Fitting a minibinder to the surface of NifZ

A protein surface made largely of strands and loops poses a mixed chemical problem. Its greasy side chains benefit from being covered, while its charges and exposed backbone groups are comfortable in water. A binder has to bury the first kind without leaving the second short of partners. Here the surface belongs to NifZ from Klebsiella oxytoca, and the candidate is a 64-residue minibinder with three strands and a helix. All structures and binding outcomes here are computed, not measured.

The target: MRPKFTFSEEVRVVRAIRNDGTVAGFAPGALLVRRGSTGFVRDWGVFLQDQIIYQIHFPETDRIIGCREQELIPITQPWLAGNLQYRDSVTCQMALAVNGDVVVSAGQRGRVEATDRGELGDSYTVDFSGRWFRVPVQAIALIEEREE

The starting binder: NKNYNMKLTVRRLGDFLAVIVDYEGTKIPVIIMDKDLPPGLSDEELMEIIREIGNKVLRFYYAQ

Structure prediction before any mutation:
């Protein structure tokens, strides 16, 4: 297994990282890294055979926090502040019509599966109850995770 | 199939059309992917297609 990121590489975190109960000095569920934060790869390890965890140093807080590979992008990849992230839970704010049929209702819940970049704005591929649809950012809203 | 006397507001969002279907004070936002529309439509033809989508949306909305 080959890591995507190397020692000292600058990366960006694309989702908030919360304490799963394993980080001493913080309550379980406490926010450890804000979405969009940048840091530098210090180390990595393979866990459960297939999971790569990177130890990322975040200079603003002077913390080293473990991040999954899917939670990171290269610093050279464009990032739009406030973007929804992979695996965010969302509600659809608008009906989605495909070929004249309503396929997603307003209020329906979904999960972000991919980000699609366009020249006129971002769109997202969202899993709505097992069906994947591409929607503009204006059509969905984040369901905030509970902090407690 | 019932047709509704609706007011439509259409705005382009990249590859999408954002449509507000306004019927008797009820406003229903709808997203249409531009690629689902035939190319080369006149404005009148486009609005006719969007109105038919609006009818389907309102039928769905009022079915309950």
């Amino acid at each position: 297994m080959r890591p995507k990121f190397t020692f000292s590489e600058e990366v960006r975190v694309v989702r908030a990282i919360r304490n799963d109960g394993t980080v001493a000095g913080f309550a379980p569920g406490a926010l450890l890294v804000r979405r969009g934060s940048t840091g530098f790869v210090r180390d990595w390890g393979v866990f459960l055979q297939d999971q790569i965890i990177y130890q990322i140093h975040f200079p603003e807080t002077d913390r080293i926090i473990g991040c999954r590979e899917q939670e990171l992008i290269p610093i050279t990849q464009p990032w739009l502040a406030g973007n929804l992230q992979y695996r965010d839970s969302v509600t659809c704010q608008m009906a989605l019509a495909v070929n004249g049929d309503v396929v997603v209702s307003a209020g329906q819940r979904g999960r972000v599966e991919a980000t699609d970049r366009g020249e006129l704005g971002d769109s997202y591929t969202v899993d709505f109850s097992g069906r994947w649809f591409r929607v503009p950012v204006q059509a969905i809203a984040l369901i905030e995770e509970r902090e407690e | 199939n019932k047709n509704y006397n609706m007011k439509l507001t259409v705005r382009r969002l990249g590859d999408f059309l954002a449509v507000i279907v306004d019927y008797e004070g009820t406003k229903i936002p709808v997203i249409i992917m531009d690629k689902d529309l035939p190319p080369g439509l006149s404005d009148e033809e486009l609005m006719e297609i969007i109105r038919e989508i609006g009818n389907k949306v309102l039928r769905f909305y009022y079915a309950q």

Each mutant makes a few replacements in the working design, meaning the best binder so far. At first that is the starting sequence, which has no reliable placement on NifZ, so its residues have no contacts we can trust.

G14M and D36T alter two binder loop positions, while M33W puts a large ring on the third strand. Gain, loss or no change?

Prediction: Loss. The mutant has no reliable placement either, so contacts cannot explain the drop.

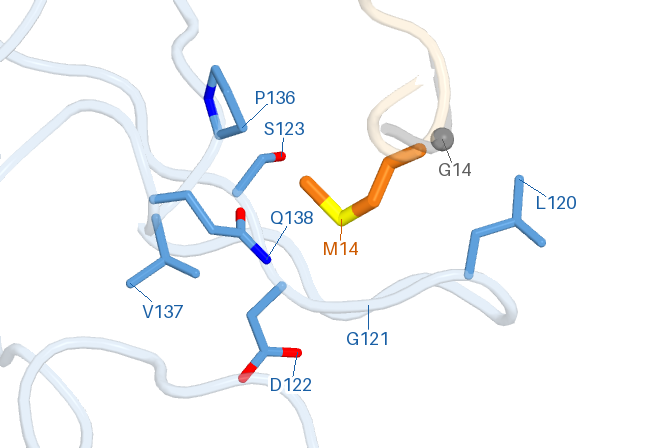
G14M near target Leu120 to Ser123 and Pro136 to Gln138, with the old residue gray, the new one orange and the target blue. Dashes in these pictures mark polar contacts in a single prediction; some don't hold up in repeat predictions, and the text doesn't count them.

F16Y on the second strand and F60Y on the helix each add a hydroxyl to a ring, and I32M makes a third-strand side chain more flexible. If this mutant were built, would it beat the working design?

Prediction: Probably not; it would fall short. The chemistry changes only modestly, and no dependable binding mode emerges.

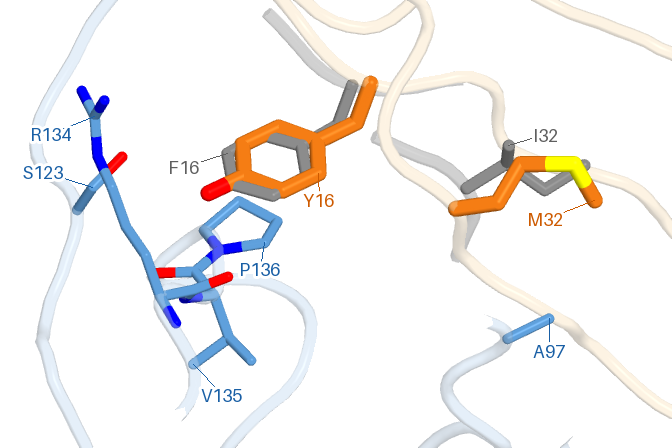
F16Y and I32M, with target Ala97, Ser123 and Arg134 to Pro136.

K56T, V57W and F60H rework the helix, removing a positive charge, adding bulk and making a ring more polar. Would they be expected to raise or lower binding?

Prediction: Lower it, most likely. With the binder's position still uncertain, the cause stays open.

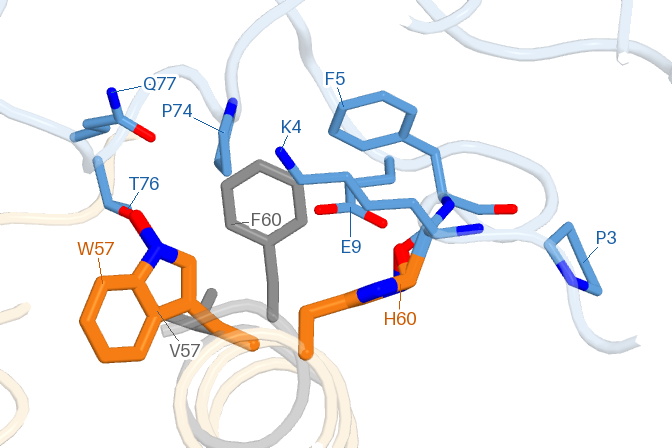
F60H and V57W, with the old binder overlaid on the new pose, near target Pro3 to Phe5, Glu9 and Pro74.

L13F makes a first-strand residue aromatic, and V30I adds a carbon on the third strand. What happens to binding if we go with these?

Prediction: It gets weaker. The extra hydrophobic bulk does not settle the binder on any site.

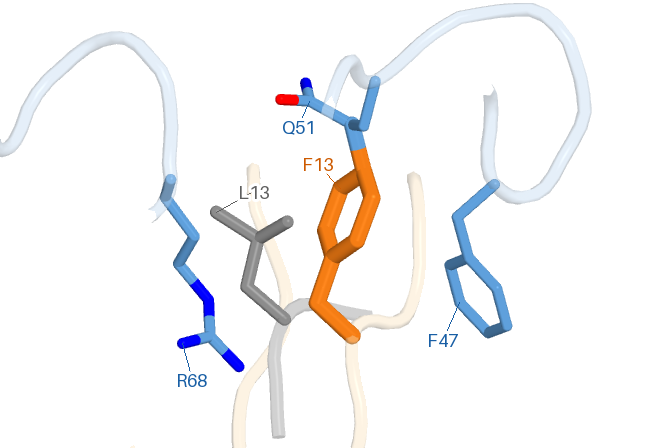
L13F, with the old binder overlaid on the new pose, near target Phe47, Gln51 and Arg68.

F16D trades the second strand's ring for a short acid, and K56N neutralizes a helix lysine. Should this count as a downgrade?

Prediction: Yes, a downgrade. Again there is no credible interface in which to look for a reason.

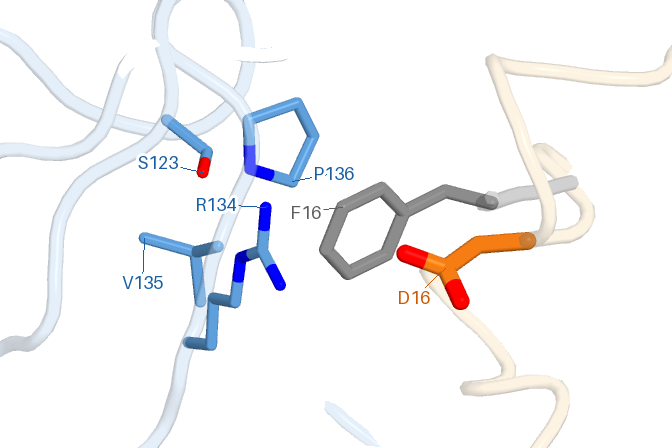
F16D, with target Ser123, Arg134, Val135 and Pro136.

At the same positions, F16Q supplies a neutral amide and K56R keeps the positive charge. True or false: this mutant would outperform the working design.

Prediction: False, it would underperform. Both polar replacements for binder Phe16 accompany a loss, hinting that a ring is useful there, but neither comes alone or yields a trustworthy complex.

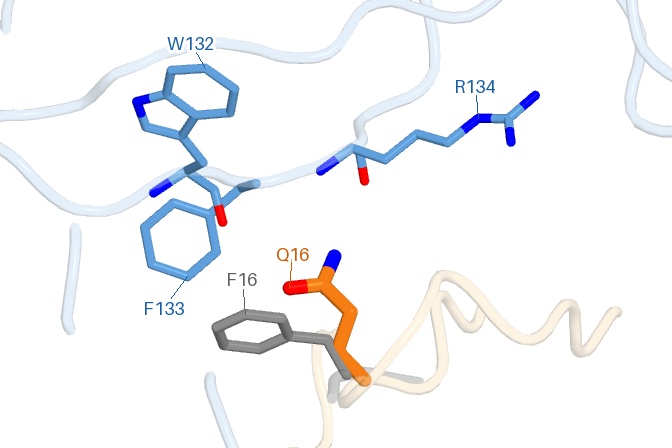
F16Q, with the old binder overlaid on the new pose, near target Trp132, Phe133 and Arg134.

D15Y and D36F turn two loop acids into aromatics, and K56I makes the helix greasier. Is that a gain, a loss or no change?

Prediction: Loss. Exchanging these charges for hydrophobic surface leaves the placement unresolved, and the starting sequence remains the working design.

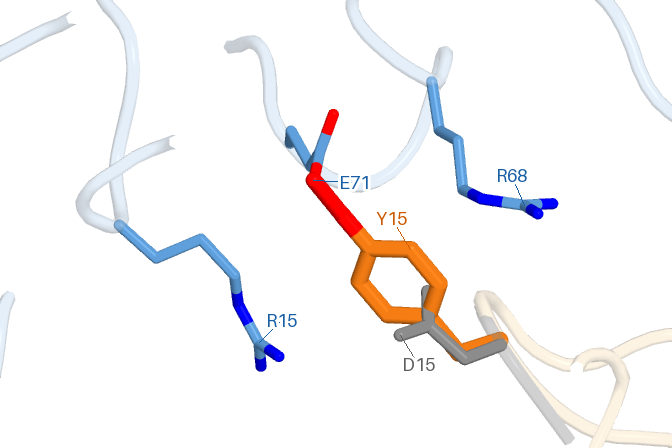
D15Y, with the old binder overlaid on the new pose, near target Arg15, Arg68 and Glu71.

F16W enlarges the second strand's ring, M33P puts proline on the third strand, and Y61K adds a charge to the helix. Would this mutant, once built, beat the working design?

Prediction: Most likely, yes, and by a wide margin. The binder now takes a well-defined position. Its Trp16 lies against target Ser123, Arg134, Val135 and Pro136, and its Pro33 meets target Leu96 and Val98. Binder Lys61 makes no lasting contact.

The broad indole of tryptophan plausibly covers its patch more fully than phenylalanine can, while proline may offer a compact nonpolar contact and restrain the backbone. Since the replacements arrive together, none can claim the gain alone. All three enter the working design.

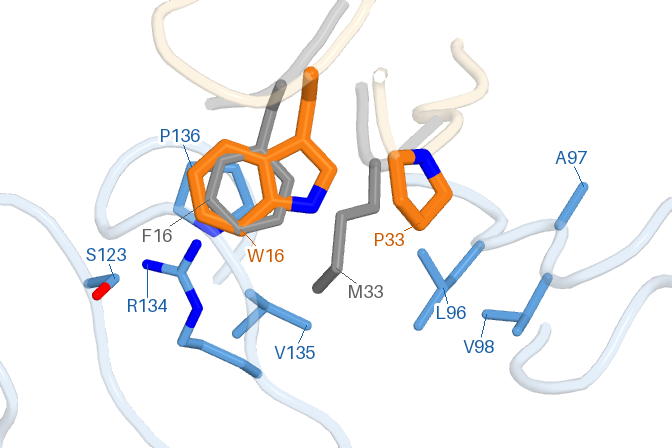
F16W and M33P, with target Leu96 to Val98, Ser123 and Arg134 to Pro136.

L13F changes a leucine touching target Pro136 and Gln138, W16T removes the indole from its patch around target Val135, and I53L reshapes a helix residue resting on target Gly100. Should we expect binding to rise or fall?

Prediction: Fall, most likely, and steeply. The binder loses its defined position. Threonine is probably too small to stand in for tryptophan, though the other replacements may contribute.

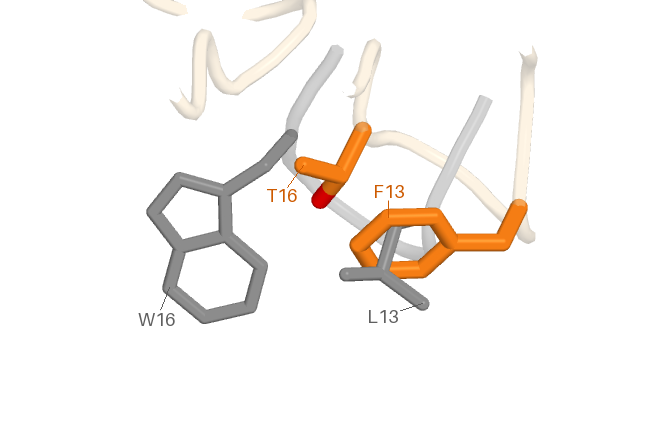
W16T and L13F, with the old binder overlaid on the new pose and no target residue near enough to draw.

A18L lengthens a second-strand side chain, and Y62K exchanges a helix tyrosine for lysine. Neither old residue touches NifZ consistently. What happens to binding with this pair?

Prediction: It improves. Binder Leu18 reaches target Met94, while binder Ile31 gives up its own contact with that methionine. Leucine's longer nonpolar chain suits such a greasy partner and may explain the gain, although binder Lys62, with no regular target contact, could help indirectly. Both replacements are carried forward.

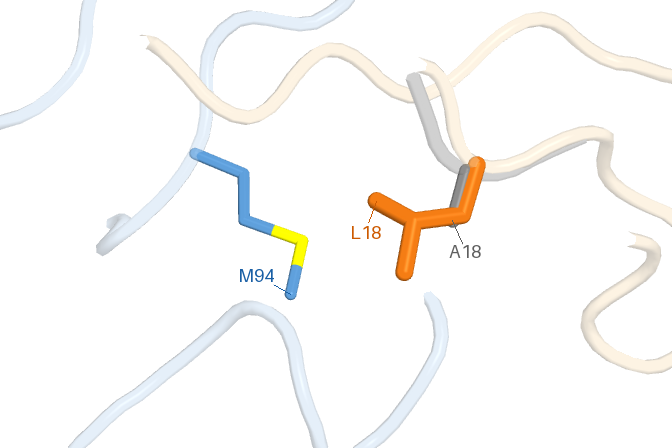
A18L, with target Met94.

W16L puts an aliphatic side chain where the indole meets target Ser123 and Arg134 to Pro136. P33Q puts an amide where proline meets target Leu96 and Val98. Is this mutant a downgrade from the working design?

Prediction: Yes, a severe one. No convincing complex remains. Leucine may be hydrophobic enough but too small, and a flexible, polar glutamine seems a poor match for two nonpolar neighbors. Either could be responsible.

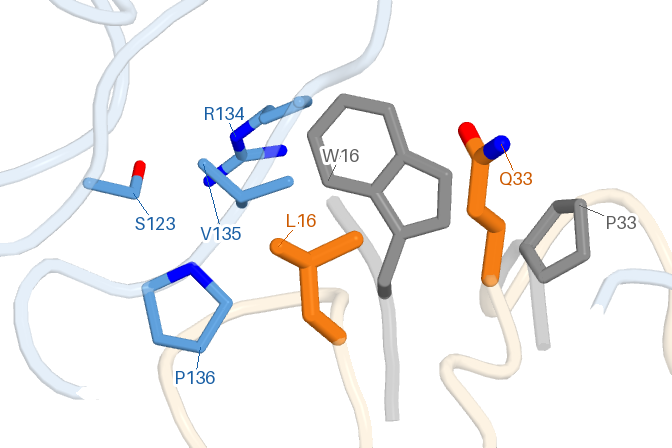
W16L and P33Q, with the old binder overlaid on the new pose, near target Ser123 and Arg134 to Pro136.

P33I replaces that same proline beside target Leu96 and Val98 with a branched hydrocarbon, and I53N makes the helix residue over target Gly100 polar. True or false: this mutant would bind better than the working design.

Prediction: False, it would do far worse. The placement becomes unreliable even with binder Trp16 present, so the indole is not sufficient. Proline's particular shape may matter, or asparagine may be costly to bury against the target loop.

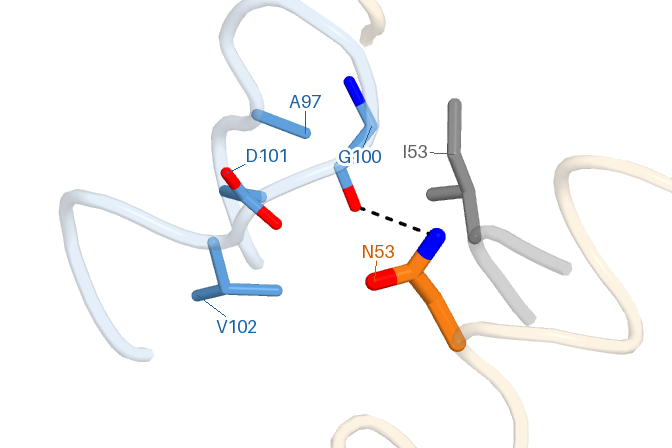
I53N, with target Ala97, Gly100, Asp101 and Val102.

Now I31L and I32V accompany I53N at the contact with target Gly100. Binder Ile31 forms backbone hydrogen bonds with target Ala95 and Ala97 and nestles against target Leu96, Val135 and Pro136, whereas binder Ile32 only grazes Ala97. Gain, loss or no change?

Prediction: A large loss. The binder again has no clear position. Isoleucine branches close to the backbone and favors strands, so leucine might disturb both pairing and packing. However, I53N appears in this loss and the previous one, and could account for both.

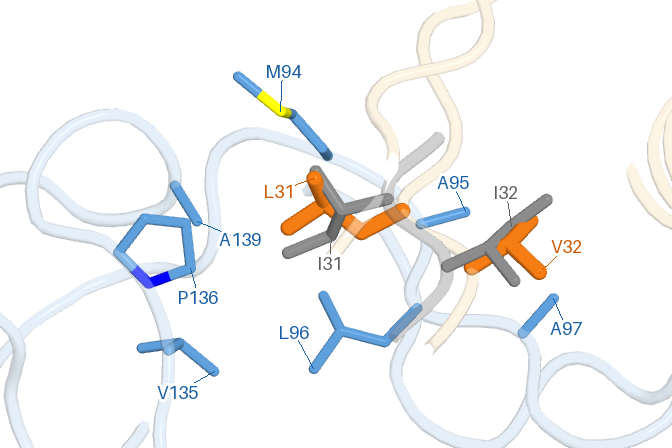
I31L and I32V, with target Met94 to Ala97, Val135, Pro136 and Ala139.

N3E in a loop and I50V in the helix change residues with no persistent target contact. F60I replaces a helix ring that leans on target Ser105. If made, would this mutant outdo the working design?

Prediction: Most likely, yes. Binder Ile60 sits against target Val102, which binder Val57 no longer touches, and binder Ile31 regains target Met94. The smaller, branched side chain may let the helix and strand settle more comfortably, though its effect is not isolated. All three replacements join the working design.

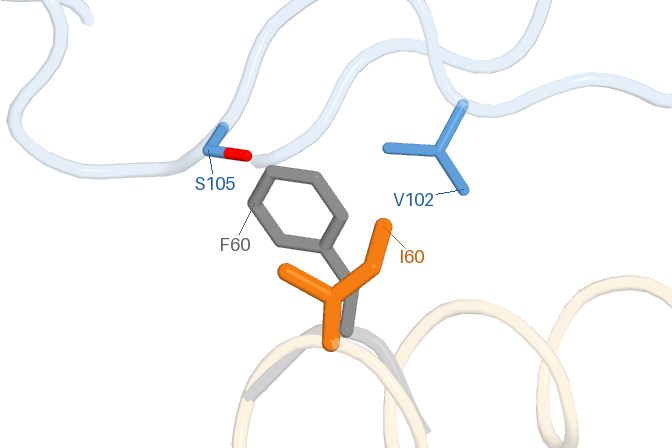
F60I, with the old binder overlaid on the new pose, near target Val102 and Ser105.

W16Q takes the indole off its patch around target Val135, and I60K puts a charge at the contact with target Val102. P29L replaces a third-strand proline that touches target Met94 and shares a backbone hydrogen bond with target Ala95. Would these raise or lower binding?

Prediction: Lower it, most likely. The binder docks differently. Its Gln16 hydrogen bonds to the backbone of target Arg134, and its Lys60 bonds to the backbone of target Gly100 and forms a salt bridge with target Asp101. Binder Leu29 pairs with target Ala95 and Ala97 and contacts Met94, Leu96, Val135 and Pro136. Those are the partners of binder Ile31 in the working design, suggesting that the strand has slipped by two residues. The new polar bonds apparently do not repay what is lost.

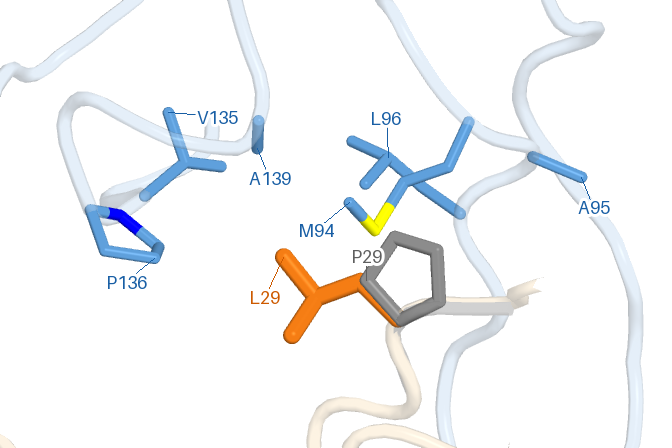
P29L, with the old binder overlaid on the new pose, near target Met94 to Leu96, Val135 and Pro136.

W16E exchanges the indole beside target Arg134 for an acid, while L18F and P29W enlarge two residues touching target Met94. What does this combination do to binding?

Prediction: It weakens it. In an altered pose, binder Glu16 finds no stable partner, and binder Phe18 lies against target Leu120 and Arg134. Binder Trp29 takes the same contacts as Leu29 in the previous mutant, plus a hydrogen bond to the backbone of target Arg134. Aromatic bulk at these other positions does not seem to make up for losing binder Trp16.

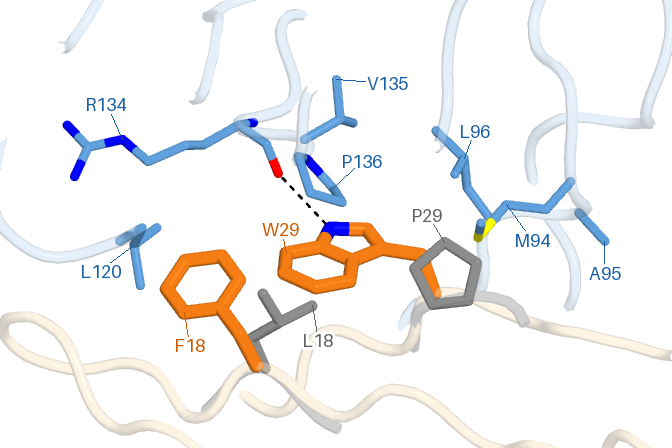
P29W and L18F, with the old binder overlaid on the new pose, near target Met94 to Leu96, Leu120 and Arg134 to Pro136.

L13F places a ring at the contact with target Pro136 and Gln138, together with W16E beside target Arg134 and P29L beside target Met94 and Ala95. Should we consider this a downgrade?

Prediction: Yes, a downgrade. The binder shifts, and its Phe13 covers target Ser123, Arg134 and Pro136, much of the former tryptophan patch. Binder Glu16 has no lasting contact, and binder Leu29 again takes over the partners of Ile31. All three shifted mutants lose both Trp16 and Pro29, so either binder residue might be what holds the strands in register.

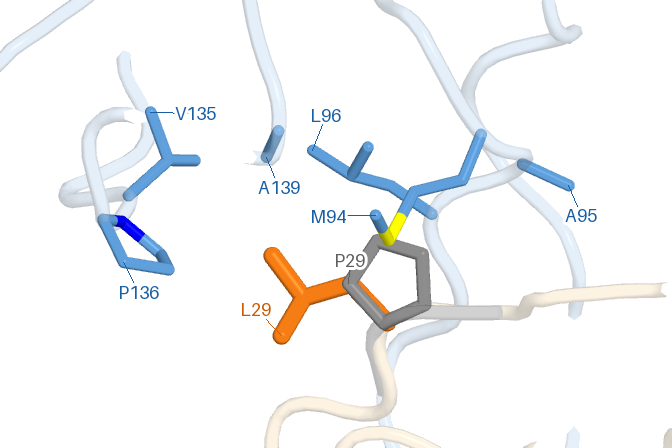
P29L, with the old binder overlaid on the new pose, near target Met94 to Leu96, Val135, Pro136 and Ala139.

The best design overall carries N3E, F16W, A18L, M33P, I50V, F60I, Y61K and Y62K. It has a confidently modelled interface and is predicted to bind far better than the start.

Its sequence: NKEYNMKLTVRRLGDWLLVIVDYEGTKIPVIIPDKDLPPGLSDEELMEIVREIGNKVLRIKKAQ

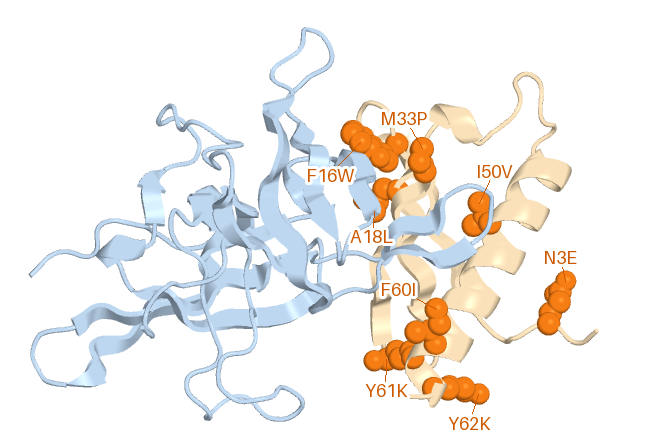
The whole final complex, with NifZ pale blue, the binder pale orange and side chains that differ from the start as orange spheres.

What does NifZ want from a binder? The predictions favor a strand that pairs with the backbone of target Ala95 and Ala97, flanked by well-fitted nonpolar side chains. Binder Pro29 and Ile31 supply the pairing, with Val30 against target Ala95. The favored binder has a broad tryptophan at 16 over target Arg134 to Pro136, with Leu13 alongside, a leucine at 18 reaching target Met94, and a compact proline at 33 against target Leu96 and Val98. On the binder's helix, branched Ile53 covers target Ala97 and Gly100, and Ile60 meets target Val102.

Polar contacts complete the modelled interface, though none is tested alone. Binder Asp15 and Lys56 form salt bridges with target Arg134 and Asp101 respectively, and binder Asp36 hydrogen bonds to the backbone of target Asn99. The predictions disfavor combinations that shrink binder Trp16, replace Pro29 or Pro33, disturb Ile31 or make position 53 polar. Because every mutant changes several residues, these preferences are firmer as a set than one by one.